# Binding a loop-rich surface on a DUF4397 protein

This site on a DUF4397 domain-containing protein from Pseudonocardiaceae is made mostly of loops, where backbone groups and acidic side chains lie among nonpolar patches. Covering a nonpolar patch is generally favorable, but covering a polar group strips it of water and calls for a replacement hydrogen bond. A 90-residue minibinder has to manage both on the same surface.

The structures and binding effects described here are computed predictions, and none is an experimental result.

Target sequence: MAQAVRLLHLTGKPAVDYGQFHLFDVESHRYSLLDLTPPTDGTIGVSGDGGARFFTLGEMTDVVVEFELWSAEPDGPEQQYLGEFTIDTGRVVLGSTTGSPNDVLIDLPQPGAYQIRAFRHSQAVIDSEFSDLNHHEETWLIQVWPRWHQVSV

Starting binder sequence: MSEVLIKRFKDEELAAEFVRLVFKLMGLPVDEKEVKYVAKRYVEEGANSFVLVQQVKRMSKEDRQKIVRKLAEIWGEDEAEEFLREVERR

Folding the sequences together gives this model.
Amino acid sequence: MAQAVRLLHLTGKPAVDYGQFHLFDVESHRYSLLDLTPPTDGTIGVSGDGGARFFTLGEMTDVVVEFELWSAEPDGPEQQYLGEFTIDTGRVVLGSTTGSPNDVLIDLPQPGAYQIRAFRHSQAVIDSEFSDLNHHEETWLIQVWPRWHQVSV
Amino acid sequence: MSEVLIKRFKDEELAAEFVRLVFKLMGLPVDEKEVKYVAKRYVEEGANSFVLVQQVKRMSKEDRQKIVRKLAEIWGEDEAEEFLREVERR
Repeated sequence: MAQAVRLLHLTGKPAVDYGQFHLFDVESHRYSLLDLTPPTDGTIGVSGDGGARFFTLGEMTDVVVEFELWSAEPDGPEQQYLGEFTIDTGRVVLGSTTGSPNDVLIDLPQPGAYQIRAFRHSQAVIDSEFSDLNHHEETWLIQVWPRWHQVSV
Repeated sequence: MSEVLIKRFKDEELAAEFVRLVFKLMGLPVDEKEVKYVAKRYVEEGANSFVLVQQVKRMSKEDRQKIVRKLAEIWGEDEAEEFLREVERR
């Protein structure tokens, strides 16, 4: 079996509003990410036509997102979310619902169907200025790879 | 290419009015804590107008006009017209 290759890696810090951040294609506004039905408790993401939404533990904070594009499904632990999204241009935004300076534009190799998996991690952060210590640092790993076409980049 | 443009709001209360309108037109619950969080960020850091354009493209033509009229009050007519051109660009 051919080994998966990481083609792109970046770290984003999307702002979180309404307990979510987004990955959506710039032309998929006609398919609206808000048409995705909110999940029941325990589901950390939804994806479909035009993009994906991911549901954070913090409602109004930034999260750290490691975003990776792979040539094929990478090795790794059992994911907390696996899905698909279909994009129209290959230009996707990793960002907030209403737009923040930390939102990033990501160029994927082509339009079409991608598989997407996600991992959400929370670590309590001890900070002497917060005697309660329940300040959480929330990180995400999001990995995408093409479903049918392995395009050389 | 003007794909990313950071636009700052000068007044937090005007930013909050805009954010409430955006949330309402997107079908999100209008939660005042969320509104103030986003409005404060718009004043302190700015809004990503490219992302806002993409969200407004998802709205009906009538709702787009509500957004543009509000932006004209906040940014002025010339900036609001530029925003509308981007929303309507294929």

Every edit is in the binder, and each variant is built on and compared with the best design so far.

## Lysine in place of Tyr37

Would you expect lysine in place of Tyr37 to loosen this binder's hold on the target? No, it is predicted to tighten it.

In helix 2, tyrosine lies against target Asp17 and Met60. Lysine gives up that packing and donates a hydrogen bond to the backbone of target Val16, and its positive charge plausibly suits this acidic neighborhood. Elsewhere, binder Asn48 gains a hydrogen bond to target Asp103. This variant becomes the best design so far, and Lys37 is carried forward.

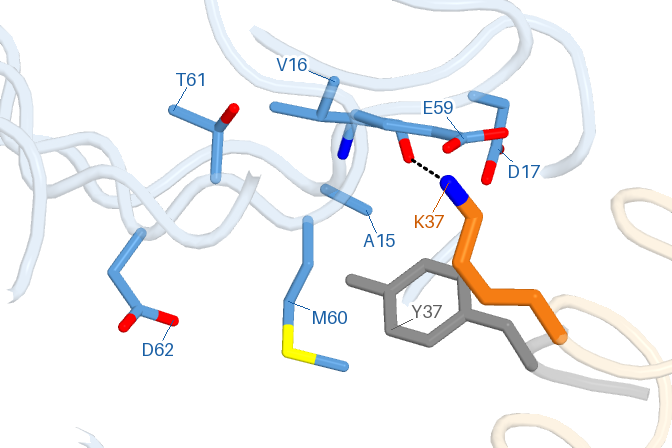
Lysine (orange) in place of binder Tyr37 (gray), with target residues including Val16, Asp17, Glu59 and Met60 in blue. Here and below, any dashes link polar atoms that lie close in one sampled model; a bond that most other predictions lack is treated as absent in the text.

## Phenylalanine in place of Ala47

Should phenylalanine in place of Ala47 be considered a gain-of-binding variant? No, it is predicted to lose binding.

This loop alanine only grazes target Gly99, and the much larger ring merely brushes target Pro101. Binder Glu45 and Asn48 pick up hydrogen bonds, but binder Ile6 leaves target Pro101 and binder Asp31 loses its packing and backbone hydrogen bond with target Tyr18. The bulk seems to disturb the fit while adding little contact of its own. Ala47 stays.

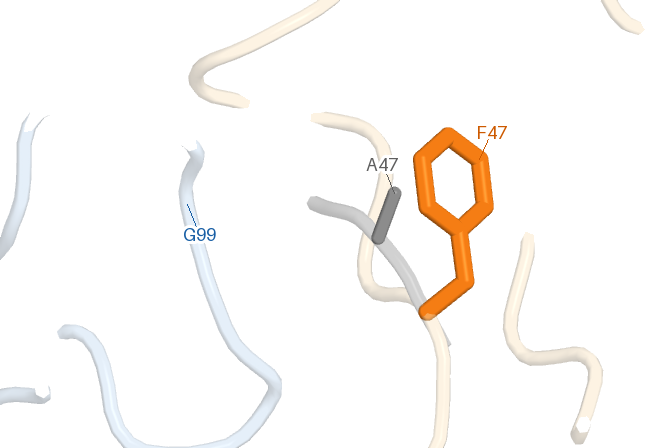
Phenylalanine in place of binder Ala47, near target Gly99.

## Tyrosine in place of Glu34

Will tyrosine in place of Glu34 let the binder engage the target more strongly? No, far less strongly, by prediction.

Glu34, in helix 2, sits near the like charge of target Asp17, yet it rests against target Tyr18 and hydrogen-bonds to its backbone. Tyrosine spreads over target Asp17, Tyr18, Glu59 and Met60 and bonds to Glu59 instead, while binder Asp31 also loses its bond to Tyr18. The polar anchoring at target Tyr18 appears to be worth more than broader packing or relief from repulsion. Glu34 is kept.

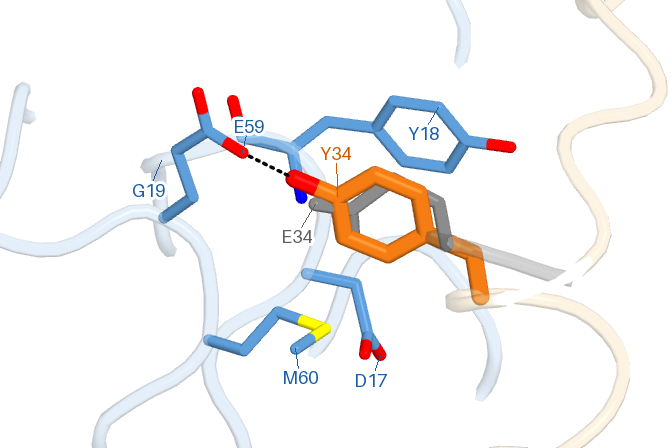
Tyrosine in place of binder Glu34, with target Asp17, Tyr18, Glu59 and Met60.

## Glutamine in place of Val30 and phenylalanine in place of Gln55

Would you expect glutamine in place of Val30, with phenylalanine in place of Gln55, to loosen the binder's hold? Yes, the modelled hold loosens.

At loop position 30, either residue only skims target Tyr18. In helix 3, Gln55 touches target Leu33 and hydrogen-bonds to the backbone of target Thr97. Phenylalanine reaches target Phe24, Val26, Leu33, Thr97 and Thr98 but cannot make that bond. Binder Asp31 loses its backbone bond as well. The missing bonds may outweigh the new packing, though neither edit can be blamed alone. Both are dropped.

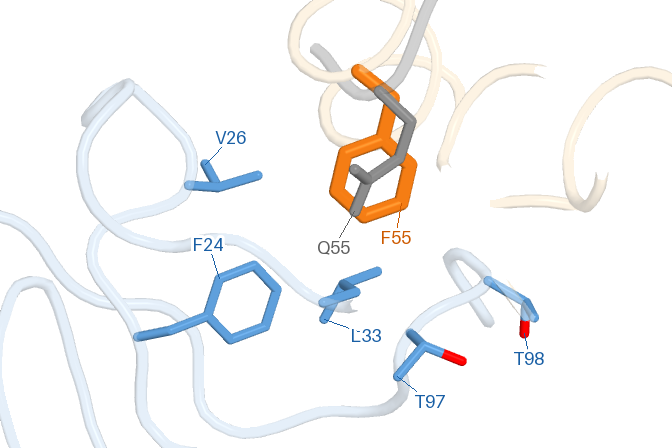
Phenylalanine in place of binder Gln55, among target Phe24, Val26, Leu33, Thr97 and Thr98.

## Isoleucine in place of Ala47

Should isoleucine in place of Ala47 count as a gain-of-binding variant? No, it loses predicted binding.

The branched side chain exchanges a faint contact with target Gly99 for an equally faint one with Pro101. Binder Asp31 again lets go of target Tyr18, and binder Asn48 loses its packing against target Asp103. Together with the phenylalanine result, this suggests that the loop accommodates bulky nonpolar residues poorly. Alanine remains.

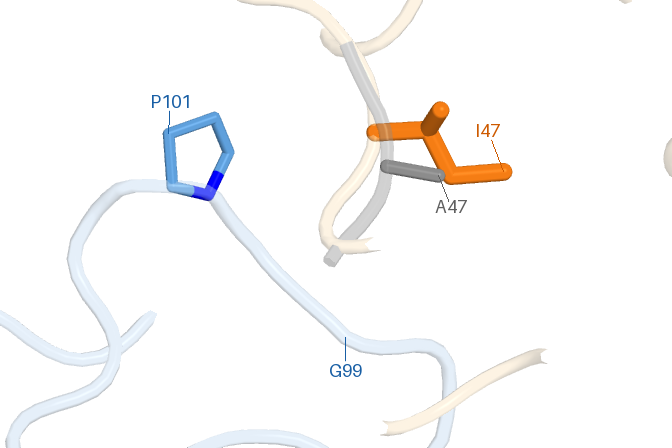
Isoleucine in place of binder Ala47, near target Gly99 and Pro101.

## Arginine in place of Val30 and lysine in place of Arg41

Will arginine in place of Val30, with lysine in place of Arg41, let the binder engage more strongly? No, it is expected to engage much less strongly.

From helix 2, Arg41 forms a salt bridge with target Asp17, hydrogen-bonds to target Thr98 and lies against target Ala15 and Ser100. Lysine keeps the charge but scarcely reaches Ala15, and binder Arg30 finds no lasting partner. Arginine's broad guanidinium group probably bridges partners that lysine cannot span, although the edit at position 30 may share the cost. Neither edit is kept.

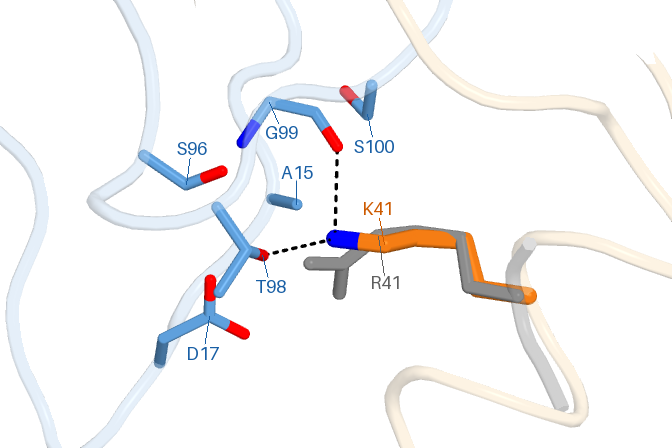
Lysine in place of binder Arg41, with target Ala15, Asp17, Thr98 and Ser100.

## Leucine in place of Ile6 and methionine in place of Val30

Would you expect leucine in place of Ile6, with methionine in place of Val30, to loosen the hold? Yes, it loosens in the prediction.

Ile6 rests on target Pro101 and Val30 grazes target Tyr18, whereas neither new loop residue keeps a stable contact. The backbone bond from binder Asp31 also disappears. Both replacements are still nonpolar, so shape is the likelier problem, but their effects cannot be separated. Both are set aside.

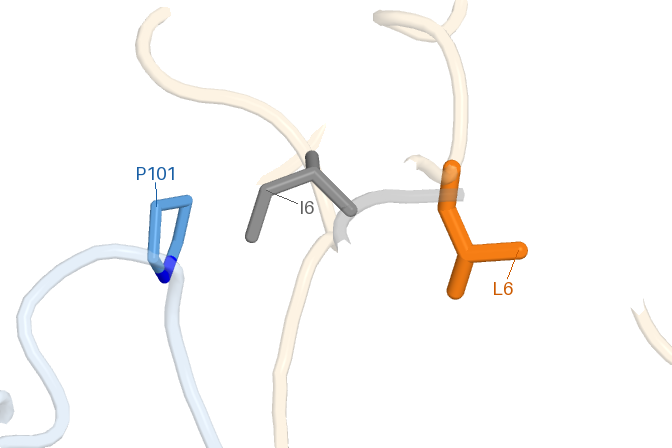
Leucine in place of binder Ile6, near target Pro101.

## Phenylalanine in place of Glu34 and glutamine in place of Tyr42

Should phenylalanine in place of Glu34, with glutamine in place of Tyr42, be considered a gain-of-binding variant? No, the predicted loss of binding is large.

Both original helix 2 residues hydrogen-bond to the target's backbone, Glu34 at Tyr18 and Tyr42 at Thr98. Phenylalanine has no polar group to offer, and glutamine has a shorter reach than tyrosine. The variant cannot be placed reliably on the target, however, so there are no new contacts to explain the loss. Glu34 and Tyr42 stay.

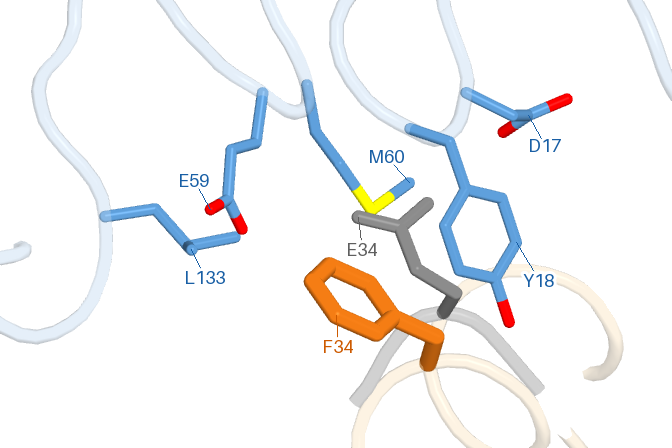
Phenylalanine in place of binder Glu34, with target Asp17, Tyr18, Glu59 and Met60.

## Methionine in place of Gln55

Will methionine in place of Gln55 let the binder engage the target more strongly? No, less strongly, as modelled.

Methionine is similar in size but lacks the amide. It settles against target Thr98, giving up the contact with target Leu33 and the hydrogen bond to the backbone of target Thr97. No other contacts change, which points to that bond as a likely reason to keep Gln55. The edit is dropped.

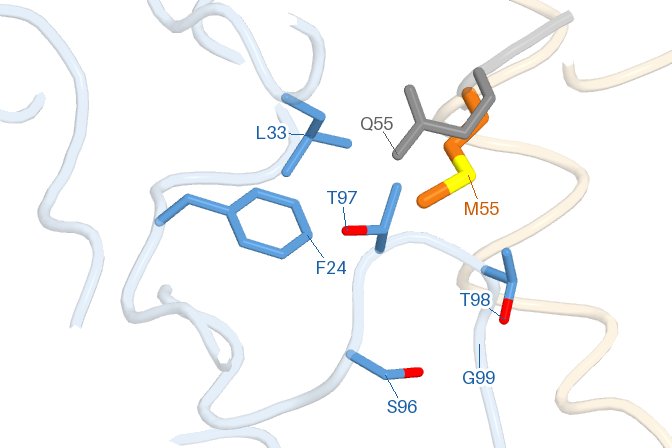
Methionine in place of binder Gln55, with target Leu33, Thr97 and Thr98.

## Tyrosine in place of Asp31 and tryptophan in place of Gln54

Would you expect tyrosine in place of Asp31, with tryptophan in place of Gln54, to loosen the hold? Yes, the computed hold is looser.

The new loop tyrosine still leans on target Tyr18, but the backbone hydrogen bond is gone. In helix 3, Gln54 touches target Val26, while tryptophan bonds to that residue's backbone and covers target Phe24 and Leu33. The lost loop bond may offset these gains, though tryptophan's own effect is unknown. Neither edit goes forward.

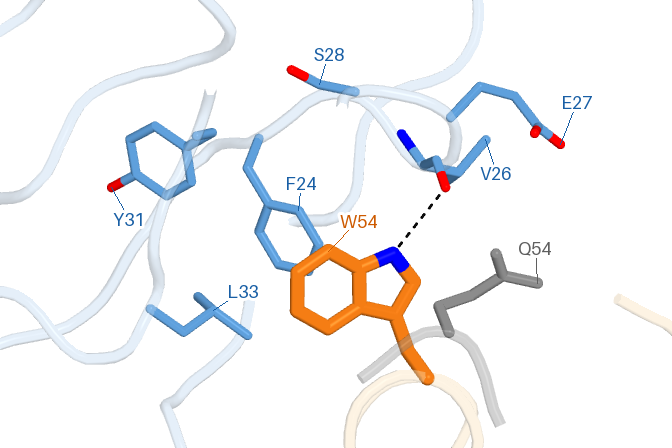
Tryptophan in place of binder Gln54, with target Phe24, Val26 and Leu33.

## Glutamine in place of Glu45

Should glutamine in place of Glu45 be considered a gain-of-binding variant? No, it is expected to lose binding.

The edit removes a negative charge from helix 2 while preserving shape. Both side chains lie against target Pro101 and no other contact changes, so the contacts do not explain the result. Glu45 is retained.

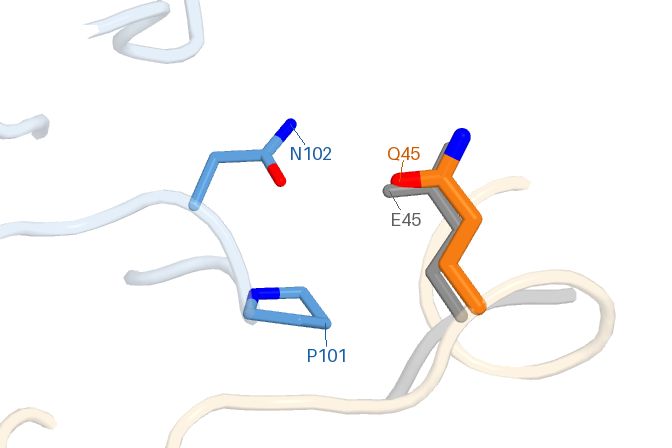
Glutamine in place of binder Glu45, beside target Pro101 and Asn102.

## Tyrosine in place of both Ser2 and Ile6

Will tyrosine in place of both Ser2 and Ile6 let the binder engage more strongly? No, predicted engagement is far weaker.

Near the binder's amino terminus, Tyr2 reaches target Leu105 where serine has no regular partner, and Tyr6 keeps the contact with target Pro101. Elsewhere, binder Arg41 gains a bond to the backbone of target Gly99, but binder Asp31 and Tyr42 lose theirs to target Tyr18 and Thr98. Fitting one or both rings may shift the binder off these anchors. Both edits are discarded.

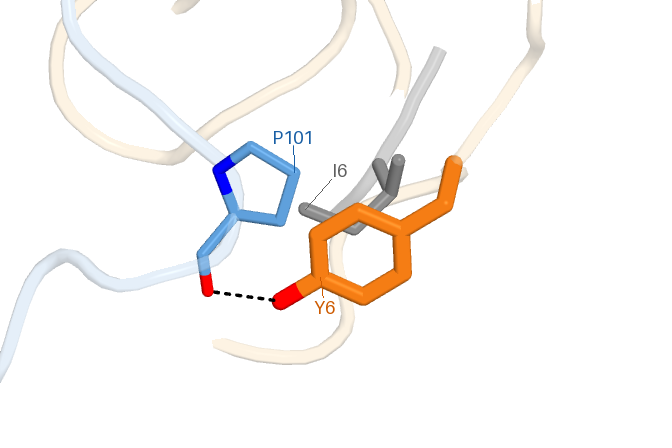
Tyrosine in place of binder Ile6, beside target Pro101.

## Serine in place of Val38 and valine in place of Arg58

Would you expect serine in place of Val38, with valine in place of Arg58, to loosen the hold? Yes, it is predicted to loosen greatly.

In helix 2, serine turns a glancing contact with target Asp17 into a hydrogen bond. In helix 3, Arg58 bonds to the backbone of target Val26, Ser28 and Tyr31 and lies against target Leu33, whereas valine just brushes target His29. Losing a long hydrogen-bond donor is the likelier cause, though it is not tested alone. Neither edit is kept.

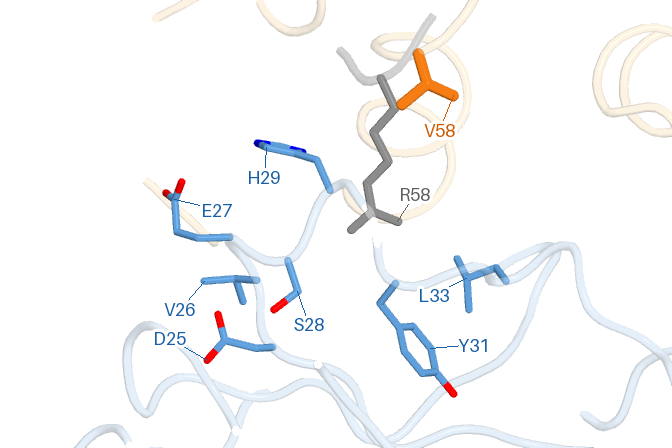
Valine in place of binder Arg58, with target Val26, Ser28, His29, Tyr31 and Leu33.

## Leucine in place of Asn48

Should leucine in place of Asn48 count as a gain-of-binding variant? No, modelled binding falls.

This loop asparagine nestles against target Gly99, Ser100 and Asp103 and hydrogen-bonds to the aspartate. Leucine holds none of these contacts, and binder Asp31 and Tyr42 lose their hydrogen bonds to the target too. A similar outline without the polar amide seems insufficient here. Asn48 stays.

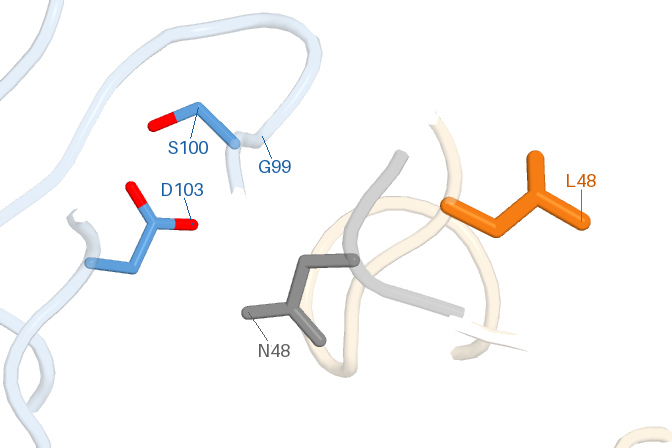
Leucine in place of binder Asn48, with target Gly99, Ser100 and Asp103.

## Lysine in place of Ser2

Will lysine in place of Ser2 let the binder engage the target more strongly? No, about as strongly, by prediction.

Serine makes no lasting contact, and lysine only skims target Arg91 and Leu105. Position 2 appears to lie at the rim, where a flexible side chain can remain mostly in water. The edit is not carried forward.

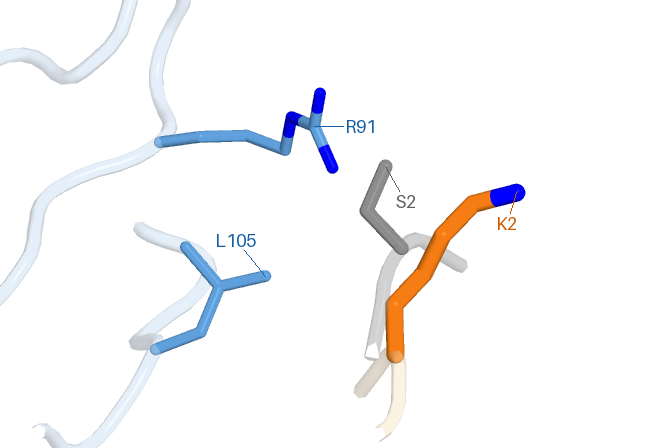
Lysine in place of binder Ser2, near target Arg91 and Leu105.

## Histidine in place of Asn48

Would you expect histidine in place of Asn48 to loosen the hold? Yes, the predicted hold is far looser.

Histidine only grazes target Pro101, abandoning asparagine's packing and its bond to target Asp103. Binder Asp31 also comes away from target Tyr18. Since leucine and histidine both fall short, the position probably needs asparagine's particular combination of compactness and hydrogen-bond geometry. Asn48 is kept.

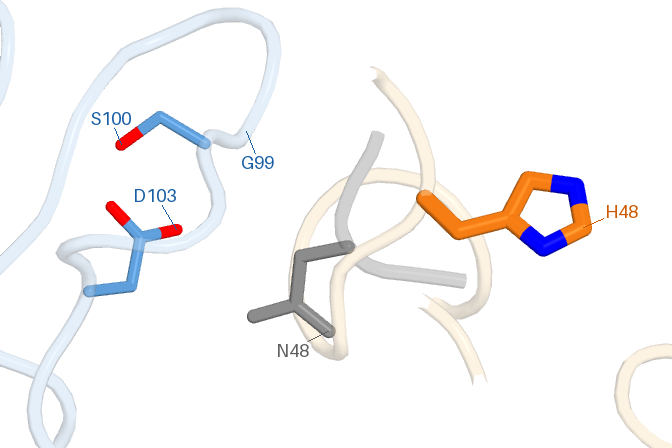
Histidine in place of binder Asn48, with target Gly99, Ser100 and Asp103.

## Leucine in place of Val22 and lysine in place of Arg58

Should leucine in place of Val22, with lysine in place of Arg58, be considered a gain-of-binding variant? Yes, it is predicted to gain binding.

In helix 1, valine makes no consistent contact, while the longer leucine reaches target Thr98. Lysine gives up arginine's contacts with target Tyr31 and Leu33, but it preserves the backbone bonds to target Val26 and Ser28 and lies against target His29. Binder Met26 and Leu28 gain packing against target Thr97 and Leu33, respectively. Added packing with the polar anchor largely intact may explain the gain, though neither edit can take sole credit. Both are carried forward.

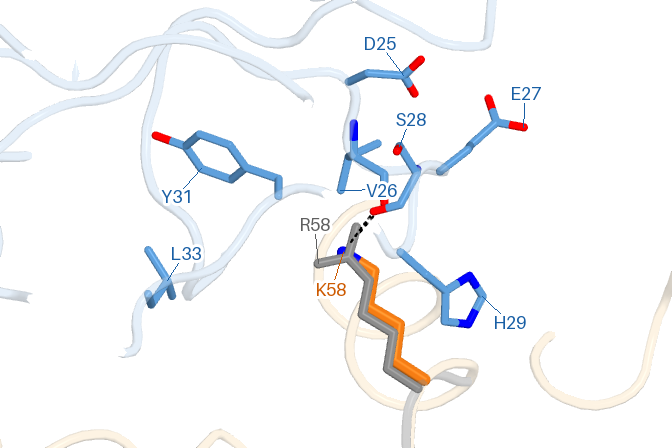
Lysine in place of binder Arg58, with target Val26, Ser28, His29, Tyr31 and Leu33.

## What this target wants from a binder

The best design overall has leucine in place of Val22, lysine in place of Tyr37 and lysine in place of Arg58. It is predicted to bind far better than the starting design, and its interface is modelled with confidence.

Final binder sequence: MSEVLIKRFKDEELAAEFVRLLFKLMGLPVDEKEVKKVAKRYVEEGANSFVLVQQVKKMSKEDRQKIVRKLAEIWGEDEAEEFLREVERR

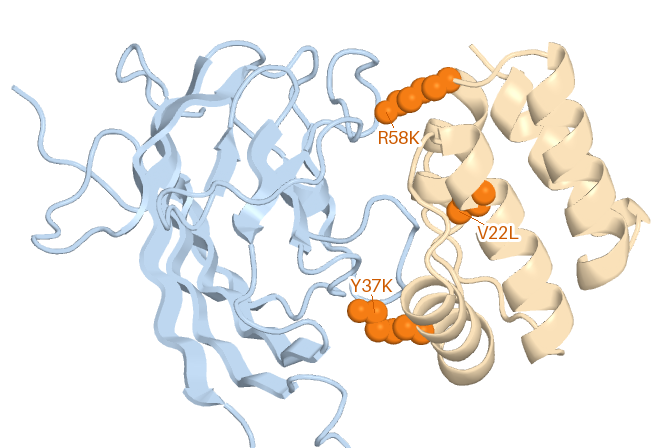
The whole final complex, with the target in pale blue, the binder in pale orange and the side chains that differ from the start as orange spheres.

The predictions favor well-placed hydrogen bonds to the target's loops, especially their backbone. Around target Val16 to Tyr18, they favor a binder with lysine at 37, glutamate at 34, arginine at 41 and an undisturbed backbone at Asp31. Along target Thr97 to Asp103, they favor the amides of binder Gln55 and Asn48, with the hydroxyl of binder Tyr42 adding a further bond. At target Val26 and Ser28, a long, positively charged donor at binder position 58 appears to suit.

Packing seems most useful where it leaves these bonds in place, as with binder Ile6 on target Pro101 and binder Leu22 on target Thr98. The predictions also prefer a small residue at binder position 47 and, for unclear reasons, glutamate at 45. They disfavor trading a polar anchor for an aromatic or nonpolar side chain, even one that touches more of the target.